Biochemist: An arginine sits in a loop at the edge of a mostly helical site on our target, a DUF6664 domain-containing protein from Eubacteriales. How does the antibody Fv meet it?

The target sequence is MAKDLSFSTFLDEYDTDFFDYLSKTSTACHSETRYKELTEKIKTLYEQYPNVRKVLDVDRPCELSAEECTALSEVLKCKNEIANLELKEVYFKGCIDCVSYLKKLSIL

The starting Fv is VH: QVQLQQSGPRLVRPSQTLSLTCAISGDSVTRRSSEWSWIRQSPSRGLEWLGRTSLYDIWLNDYAVSVKSRITVNPDTSRNQFTLQLNSVTPEDTALYYCARTDKSDPGSAIWGQGTLVTVSS VL: QSALTQPASVSGSPGQSITISCTGTSSNIGYDGFVSWYQQHPDKAPKVLLYEVSKRASGVSSRFSGSKSGNTASLTISGLQAEDQADYHCSSEDKYYLIVFGGGTKLTVL

The two are predicted to dock like this:
């Protein structure tokens, strides 16, 4: 059987399958130079400031110094820019999915 | 049901690169809560965690200090697997190598591969 | 050698309680205390018993309990049974979230 382009709108989707779909879609930007630059910056900051990683990704509370708070802000800026790259991928995937949907309905 | 299937050579010569693969079924290597690890075991050293790759917000790699200069753990999203590369091996790298998956949302559900005995000798 | 120190062996009779220690440093067990314990039968991969010091993995008997004080974690097995004969390993996260293991403890049930 040919691969079925499984197709859920956000109105159909409140389970882990939708988030898995978004996760896979967003990885398309991982080959971009900017994504790699941002991830290397985050990794460097985490190596220098383990407590920043503790708060953000390990999800455990701790006190931060002013220097650590500055590093936290830099990581959040990098993560926000990464999120924008990922949102762009999701947006265009939606555009592609819409074409497949219109073809299924015989509108195209 | 998550399963891990290991493959790779059983004999590697000193100074070469050890490469092992762990194929994943029942889960995705891109699953955000999962961590994909390599652990080895030898009679003289016991269990030794080597490193991991995970996709939480970004791909993070963490490597044990003892191997950090020689190790790479990579995801392969197109084949739903992850790999170990250990460069410049010596006979002290002879061990039973395991891959493993840990789920941060359910740490008690860790899954291990079947193990691959790798011998490093001339 | 191993980053965490465990006794090489312990033994006990059926019905007794035994405790296996796992001693690290202020950089691992003493730092945050995310200690795990694994049971390994011969020719099998390790199986998680406890995580986060004292939480039991699914399906693990309440006979297995864990605790931590300072740089030392402990696994206690009460009501010892023949099938508990195995190797037991501890692990901890260090402050950089790297995993370190103990050398392992062989439990013999007499």
């Amino acid at each position: 059987m040919a691969k079925d382009l499984s197709f859920s709108t956000f109105l159909d989707e409140y389970d882990t399958d939708f988030f898995d779909y978004l996760s896979k879609t967003s990885t398309a930007c991982h080959s971009e130079t900017r994504y790699k630059e941002l991830t290397e910056k985050i990794k460097t900051l985490y190596e220098q400031y383990p407590n920043v990683r503790k708060v953000l990704d390990v999800d455990r509370p701790c006190e931060l110094s002013a220097e650590e708070c500055t590093a936290l802000s830099e990581v959040l800026k990098c993560k926000n820019e990464i999120a924008n790259l990922e949102l762009k991928e999701v947006y265009f995937k939606g555009c592609i999915d819409c074409v497949s949907y219109l073809k299924k309905l015989s509108i195209l | 049901q998550v399963q891990l299937q290991q493959s790779g050579p059983r004999l590697v010569r000193p100074s070469q690169t050890l490469s092992l693969t762990c194929a994943i079924s029942g889960d995705s290597v891109t699953r955000r809560s999962s961590e994909w690890s390599w652990i080895r075991q030898s009679p003289s050293r016991g269990l030794e965690w080597l490193g991991r790759t995970s996709l939480y917000d970004i791909w993070l790699n963490d490597y044990a200090v003892s191997v950090k200069s020689r190790i790479t753990v990579n995801p392969d999203t197109s084949r739903n697997q992850f790999t170990l590369q250990l460069n410049s091996v010596t006979p002290e790298d002879t061990a039973l190598y395991y891959c493993a998956r840990t789920d941060k949302s359910d740490p008690g559900s860790a899954i291990w591969g079947q193990g691959t005995l790798v011998t490093v000798s001339s | 050698q191993s980053a965490l120190t465990q006794p090489a062996s312990v033994s006990g009779s059926p019905g007794q309680s035994i405790t296996i220690s796992c001693t690290g440093t202020s950089s691992n067990i003493g730092y945050d205390g995310f200690v795990s314990w694994y049971q390994q039968h011969p020719d099998k991969a390790p199986k998680v018993l406890l995580y986060e010091v004292s939480k039991r993995a699914s399906g693990v008997s309440s006979r297995f309990s864990g605790s931590k004080s300072g740089n030392t974690a402990s696994l206690t097995i009460s009501g010892l049974q023949a099938e508990d004969q195995a190797d037991y390993h501890c692990s901890s996260e260090d402050k950089y979230y790297l995993i370190v293991f103990g050398g392992g403890t062989k439990l013999t049930v007499l």

Structural biologist: That is Arg60, which lies against L:Phe34 and forms salt bridges with L:Asp32 and L:Glu93. H: and L: mark the heavy and light chains, unprefixed residues belong to the target, and numbering is sequential along each chain. In CDR-L3, L:Tyr97 rests on Arg53, Lys54 and Val58, while CDR-H2 reaches Thr39, Ile42, Tyr46 and Lys79. Every structure here is modeled, and every statement about binding is a prediction from those models, not a measurement.

Biochemist: What does H:T30S/L:D32E do in the first round?

Structural biologist: Predicted affinity is about the same, so the start remains the current lead. H:Ser30 loses the backbone hydrogen bond to Ser23, and the longer L:Glu32 pairs with Lys54 instead of Arg60. H:Tyr56 also settles against the target's Asp57, so gains may offset losses.

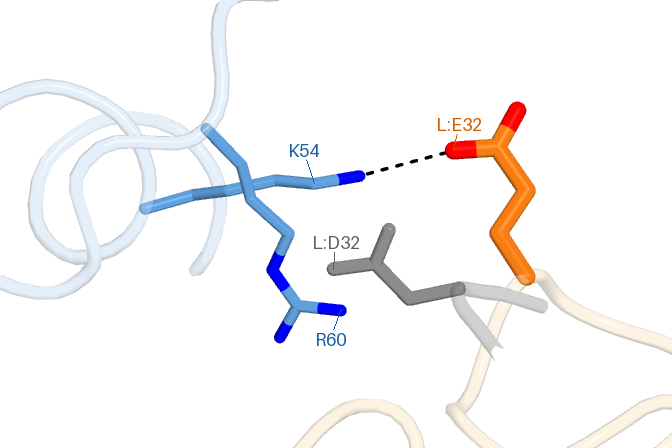
L:D32E near Lys54 and Arg60, with the old side chain gray, the new one orange and target residues blue. These views use one predicted model apiece and draw its polar contacts as dashes; the text goes by what most predictions agree on, which may be fewer bonds.

Biochemist: What about H:Y56R/H:D57Y in CDR-H2?

Structural biologist: It is level with the lead in silico. H:Tyr56 only grazes the target's Asp57, whereas arginine packs there and hydrogen-bonds to its backbone. H:Tyr57 stays against Lys79 but gives up the salt bridge, perhaps canceling that gain.

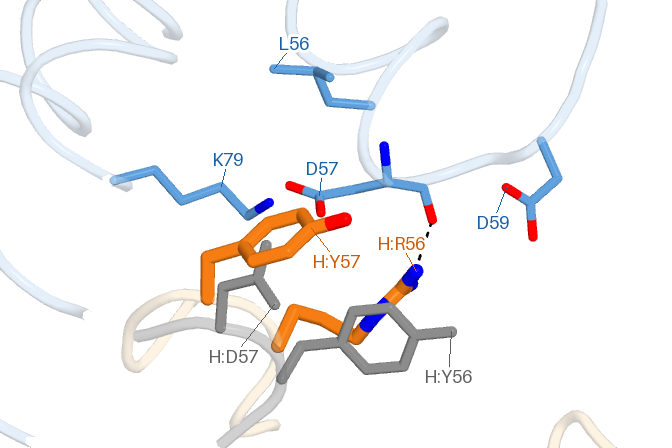
H:Y56R/H:D57Y with the target's Leu56, Asp57, Asp59 and Lys79.

Biochemist: And L:Y31E/L:E93P?

Structural biologist: Predicted binding hardly changes. L:Glu31 replaces a hydrogen bond to Asn51 with a salt bridge to Lys54. Proline removes the L:Glu93 salt bridge to Arg60, and L:Tyr97 loses its packing against Lys54. The new charge pair may compensate.

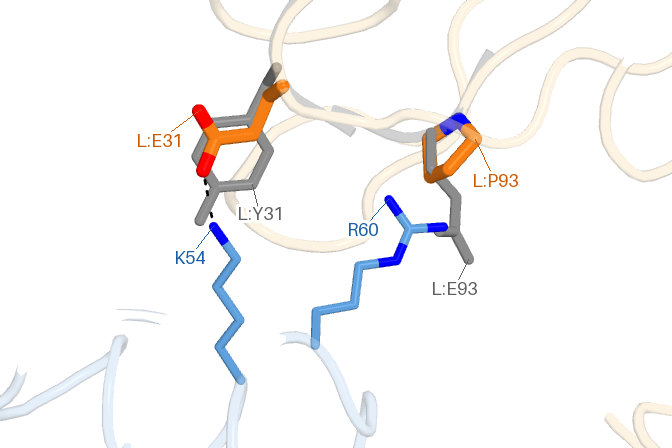
L:Y31E/L:E93P near Lys54 and Arg60, with the old binder laid onto the new pose.

Biochemist: How does H:R52N/H:L60S fare?

Structural biologist: It is predicted to bind worse. In the lead, H:Arg52 sits near the like-charged Arg53 and H:Leu60 leans on Tyr46. Losing that hydrophobic contact might outweigh any relief from repulsion, but the variant has no reliable pose to show it.

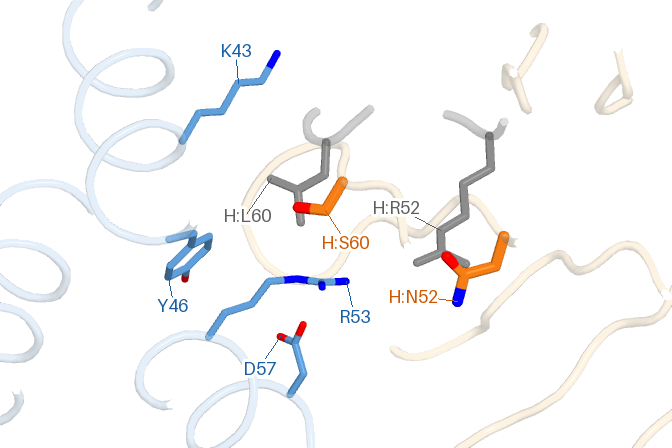
H:R52N/H:L60S with Lys43, Tyr46, Arg53 and Asp57 of the target.

Biochemist: What happens with H:Y56V/H:D57L?

Structural biologist: This pair underperforms in silico. Leucine cannot keep the salt bridge from H:Asp57 to Lys79, and valine replaces a tyrosine that hardly reaches the target. The pose is too uncertain to say which matters.

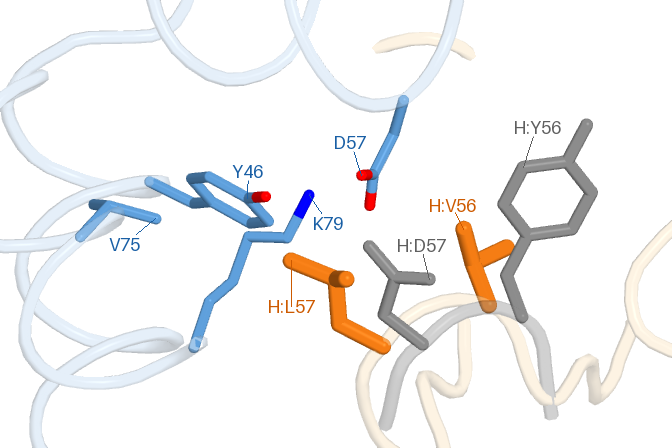
H:Y56V/H:D57L with the target's Tyr46, Asp57, Val75 and Lys79.

Biochemist: And L:E93D/L:L98D in CDR-L3?

Structural biologist: It is a comparable predicted binder. The shorter L:Asp93 still pairs with Arg60, and L:98 has no stable target contact as either residue. H:Leu60 gains packing against Arg53, while L:Tyr96 leaves Pro50.

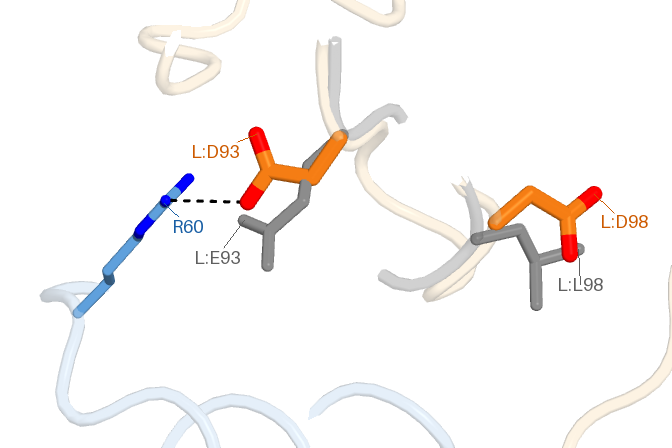
L:E93D/L:L98D near Arg60, with the old binder superposed on the new pose.

Biochemist: What do the larger side chains of H:T30L/L:F34W do?

Structural biologist: They leave predicted affinity about where it is. H:Leu30 loses the backbone hydrogen bond and just brushes Ser23, Lys24 and Thr27. Tryptophan lies against Arg60 as phenylalanine does. H:Tyr56 gains packing with the target's Asp57, but L:Tyr97 loses it with Arg53.

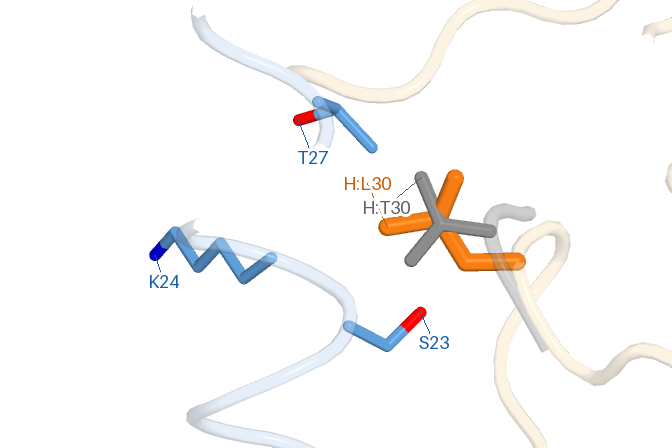
H:T30L beside Ser23, Lys24 and Thr27.

Biochemist: How about H:D57K/L:E93R?

Structural biologist: Predicted affinity is lower. The original acids pair with Lys79 and Arg60, so positive charges in their place plausibly turn attraction into repulsion. No dependable pose confirms that, and neither substitution is isolated.

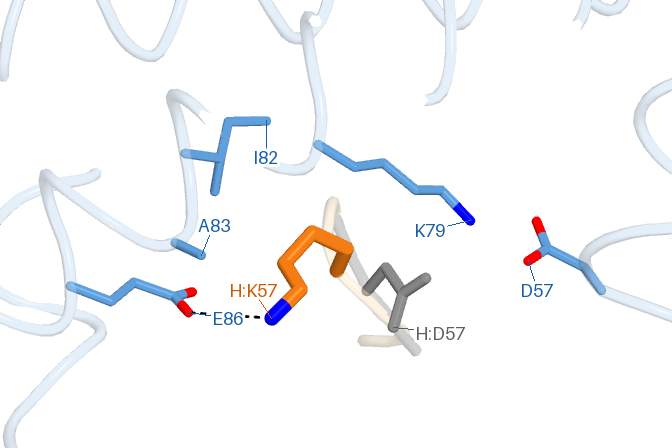
H:D57K with the target's Asp57, Lys79, Ile82 and Glu86.

Biochemist: What about the smaller side chains of H:R32S/L:F34A?

Structural biologist: The variant roughly ties with the lead in silico. H:Ser32 drops the hydrogen bond to Ser26, and L:Ala34 scarcely reaches Arg60. Neither original contact seems essential.

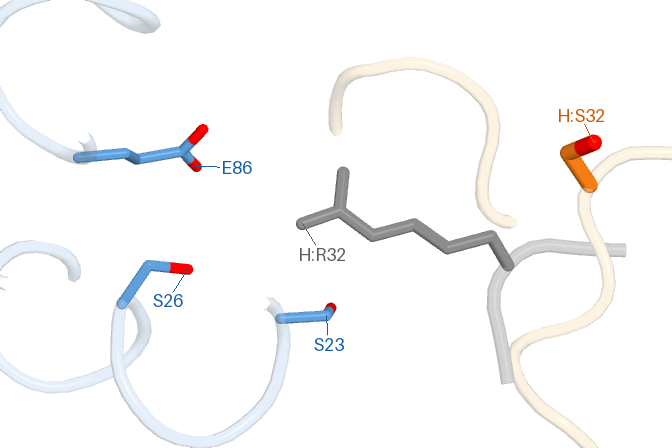
H:R32S with Ser23, Ser26 and Glu86.

Biochemist: And L:Y31G on its own?

Structural biologist: It is predicted to bind about equally well. Glycine removes the ring and the hydrogen bond to Asn51, which suggests they contribute little.

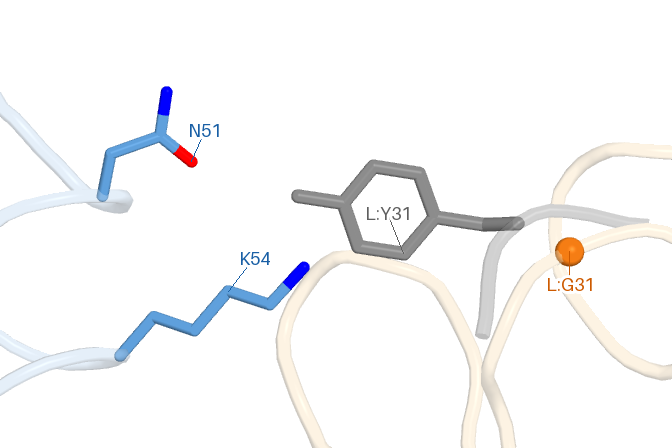
L:Y31G near Asn51 and Lys54.

Biochemist: What does adding a hydroxyl through L:F34Y do?

Structural biologist: Predicted binding is essentially unchanged, and the start is still the current lead. Either ring rests on Arg60, with no evident benefit from the hydroxyl. L:Tyr97 loses its packing against Arg53.

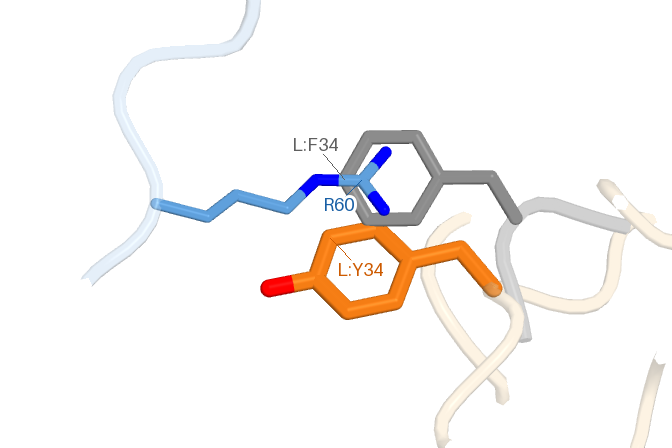
L:F34Y beside Arg60.

Biochemist: And removing a hydroxyl through L:Y97F?

Structural biologist: That outperforms the start in silico and becomes the current lead. Phenylalanine keeps the contacts with Arg53, Lys54 and Val58 and adds Pro50, while H:Tyr56 closes onto the target's Asp57. Proline, valine and the aliphatic stems of the basic residues offer a nonpolar surface, which probably suits a ring with no hydroxyl to desolvate. As the only substitution, it earns the credit.

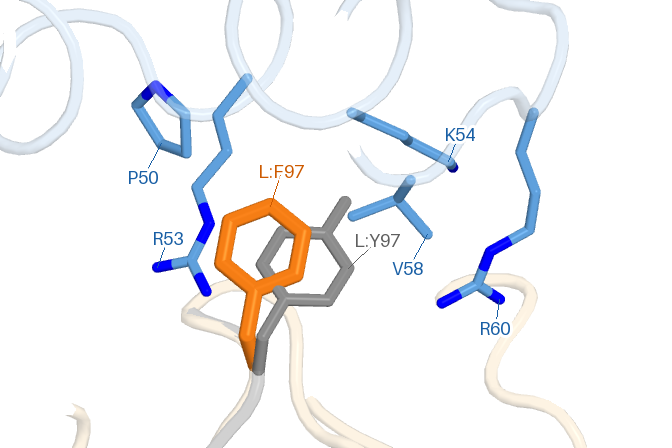
L:Y97F among Pro50, Arg53, Lys54 and Val58.

Biochemist: How does H:R31P do on that background?

Structural biologist: It makes no appreciable difference to predicted affinity and is not kept. Neither arginine nor proline holds a lasting contact with the target here.

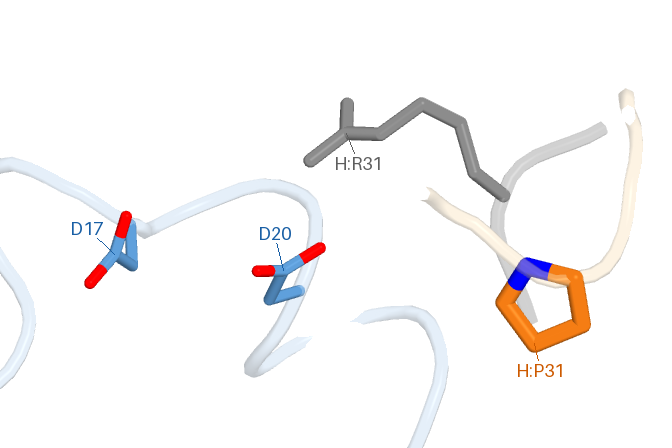
H:R31P with the target's Asp17 and Asp20.

Biochemist: What comes of H:Y56P/L:F34E?

Structural biologist: It is a better predicted binder, so both substitutions join L:Y97F in the current lead. Proline packs against the target's Asp57 as tyrosine does, while L:Glu34 gives up the ring's contact with Arg60. Those contacts do not explain the gain. Proline might favor a useful CDR-H2 conformation, but its effect cannot be separated from the glutamate's.

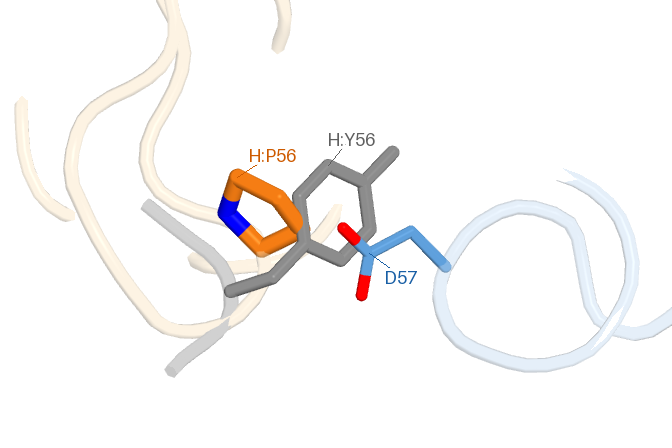
H:Y56P beside the target's Asp57.

Biochemist: And H:W59F/L:D32N?

Structural biologist: It underperforms the current lead in silico and is set aside. H:Trp59 only skims Lys43 in this lead, while phenylalanine packs against Thr39, Ile42 and Lys43. However, L:Asn32 loses the aspartate's salt bridge to Lys54 and its backbone hydrogen bond to Arg60.

The pose also shifts. L:Glu34 now pairs with Arg60, but H:Pro56 leaves the target's Asp57 and H:Ile58 leaves Thr39. H:Asp57 loses its Lys79 salt bridge and approaches the like-charged target Asp57. Poorer charge matching may outweigh the new packing.

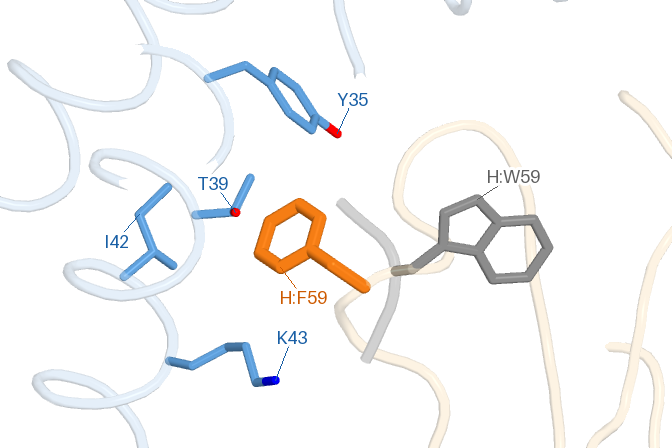
H:W59F with Tyr35, Thr39, Ile42 and Lys43.

Biochemist: How does the round with L:E34Q/L:L98R turn out?

Structural biologist: Predicted affinity is higher, and both are carried into the current lead. Neutral L:Gln34 packs against Arg60, where glutamate has no stable contact. L:Glu93 regains its salt bridge to Arg60, although L:Asp32 loses its backbone hydrogen bond there. Less crowding of acids around the arginine could help. L:Arg98, like leucine, makes no consistent target contact, but it may contribute indirectly.

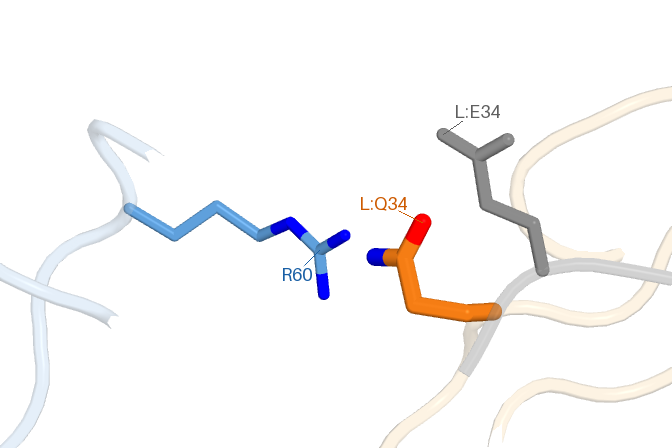
L:E34Q beside Arg60.

Biochemist: What about H:P56F/L:Q34Y?

Structural biologist: It is a poorer predicted binder, so the lead stands. H:Phe56 packs against the target's Leu56 as well as Asp57, L:Tyr34 stays on Arg60, and H:Leu60 gains Lys43 and Asp57. Meanwhile, L:Tyr31 loses its hydrogen bond to Asn51 and L:Phe97 leaves Pro50. Losing that Pro50 contact, or the backbone restraint of H:Pro56, may cost more than the added packing returns.

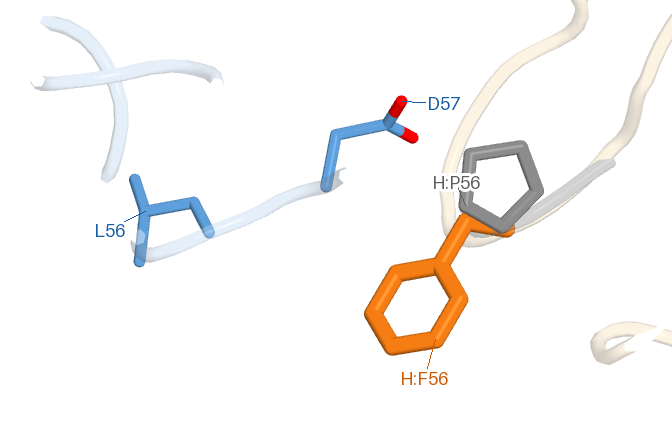
H:P56F with the target's Leu56 and Asp57.

Biochemist: Which design ranks highest overall?

Structural biologist: The one carrying H:Y56P/L:F34Q/L:Y97F/L:L98R. It is predicted to bind far better than the start, with moderate confidence in its modeled interface.

Its sequence is VH: QVQLQQSGPRLVRPSQTLSLTCAISGDSVTRRSSEWSWIRQSPSRGLEWLGRTSLPDIWLNDYAVSVKSRITVNPDTSRNQFTLQLNSVTPEDTALYYCARTDKSDPGSAIWGQGTLVTVSS VL: QSALTQPASVSGSPGQSITISCTGTSSNIGYDGQVSWYQQHPDKAPKVLLYEVSKRASGVSSRFSGSKSGNTASLTISGLQAEDQADYHCSSEDKYFRIVFGGGTKLTVL

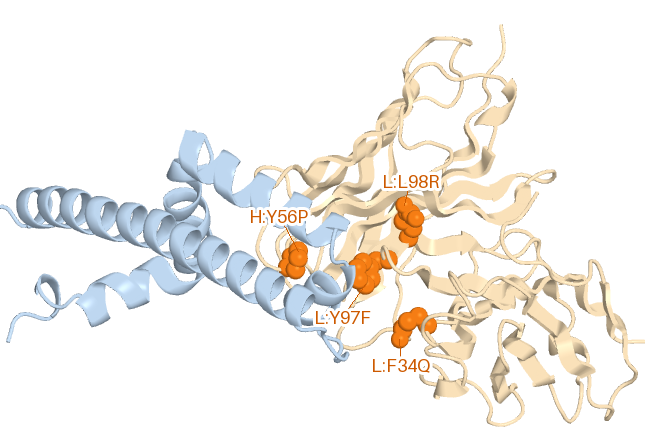
The whole final complex, with the target pale blue, the binder pale orange and side chains that differ from the start as orange spheres.

Biochemist: So what does this target want from a binder?

Structural biologist: The predictions favor nonpolar side chains against the helices. The clearest case is phenylalanine at L:97, over Pro50, Arg53, Lys54 and Val58. The final model also places L:Tyr96 on Pro50, H:Ile58 on Thr39, Ile42 and Lys43, and H:Leu60 on Tyr46, though no round tests those singly.

Around that packing, they favor complementary charges. H:Asp57 meets Lys79, H:Asp62 meets Arg53, L:Asp32 meets Lys54 and Arg60, and L:Glu93 also meets Arg60. H:Arg32 and H:Lys104 answer the acidic Asp59. Proline at H:56 and glutamine at L:34 belong to the favored combination, although each arrives with a partner substitution.

The predictions argue against putting positive charges at both H:57 and L:93, or returning both H:56 and L:34 to aromatics. They also disfavor the pairs that shrink H:Leu60, put leucine at H:57 or neutralize L:Asp32. The substitutions tried at H:30 to H:32 and L:31 make little difference. Extra packing alone does not assure higher predicted affinity, especially when it displaces existing contacts.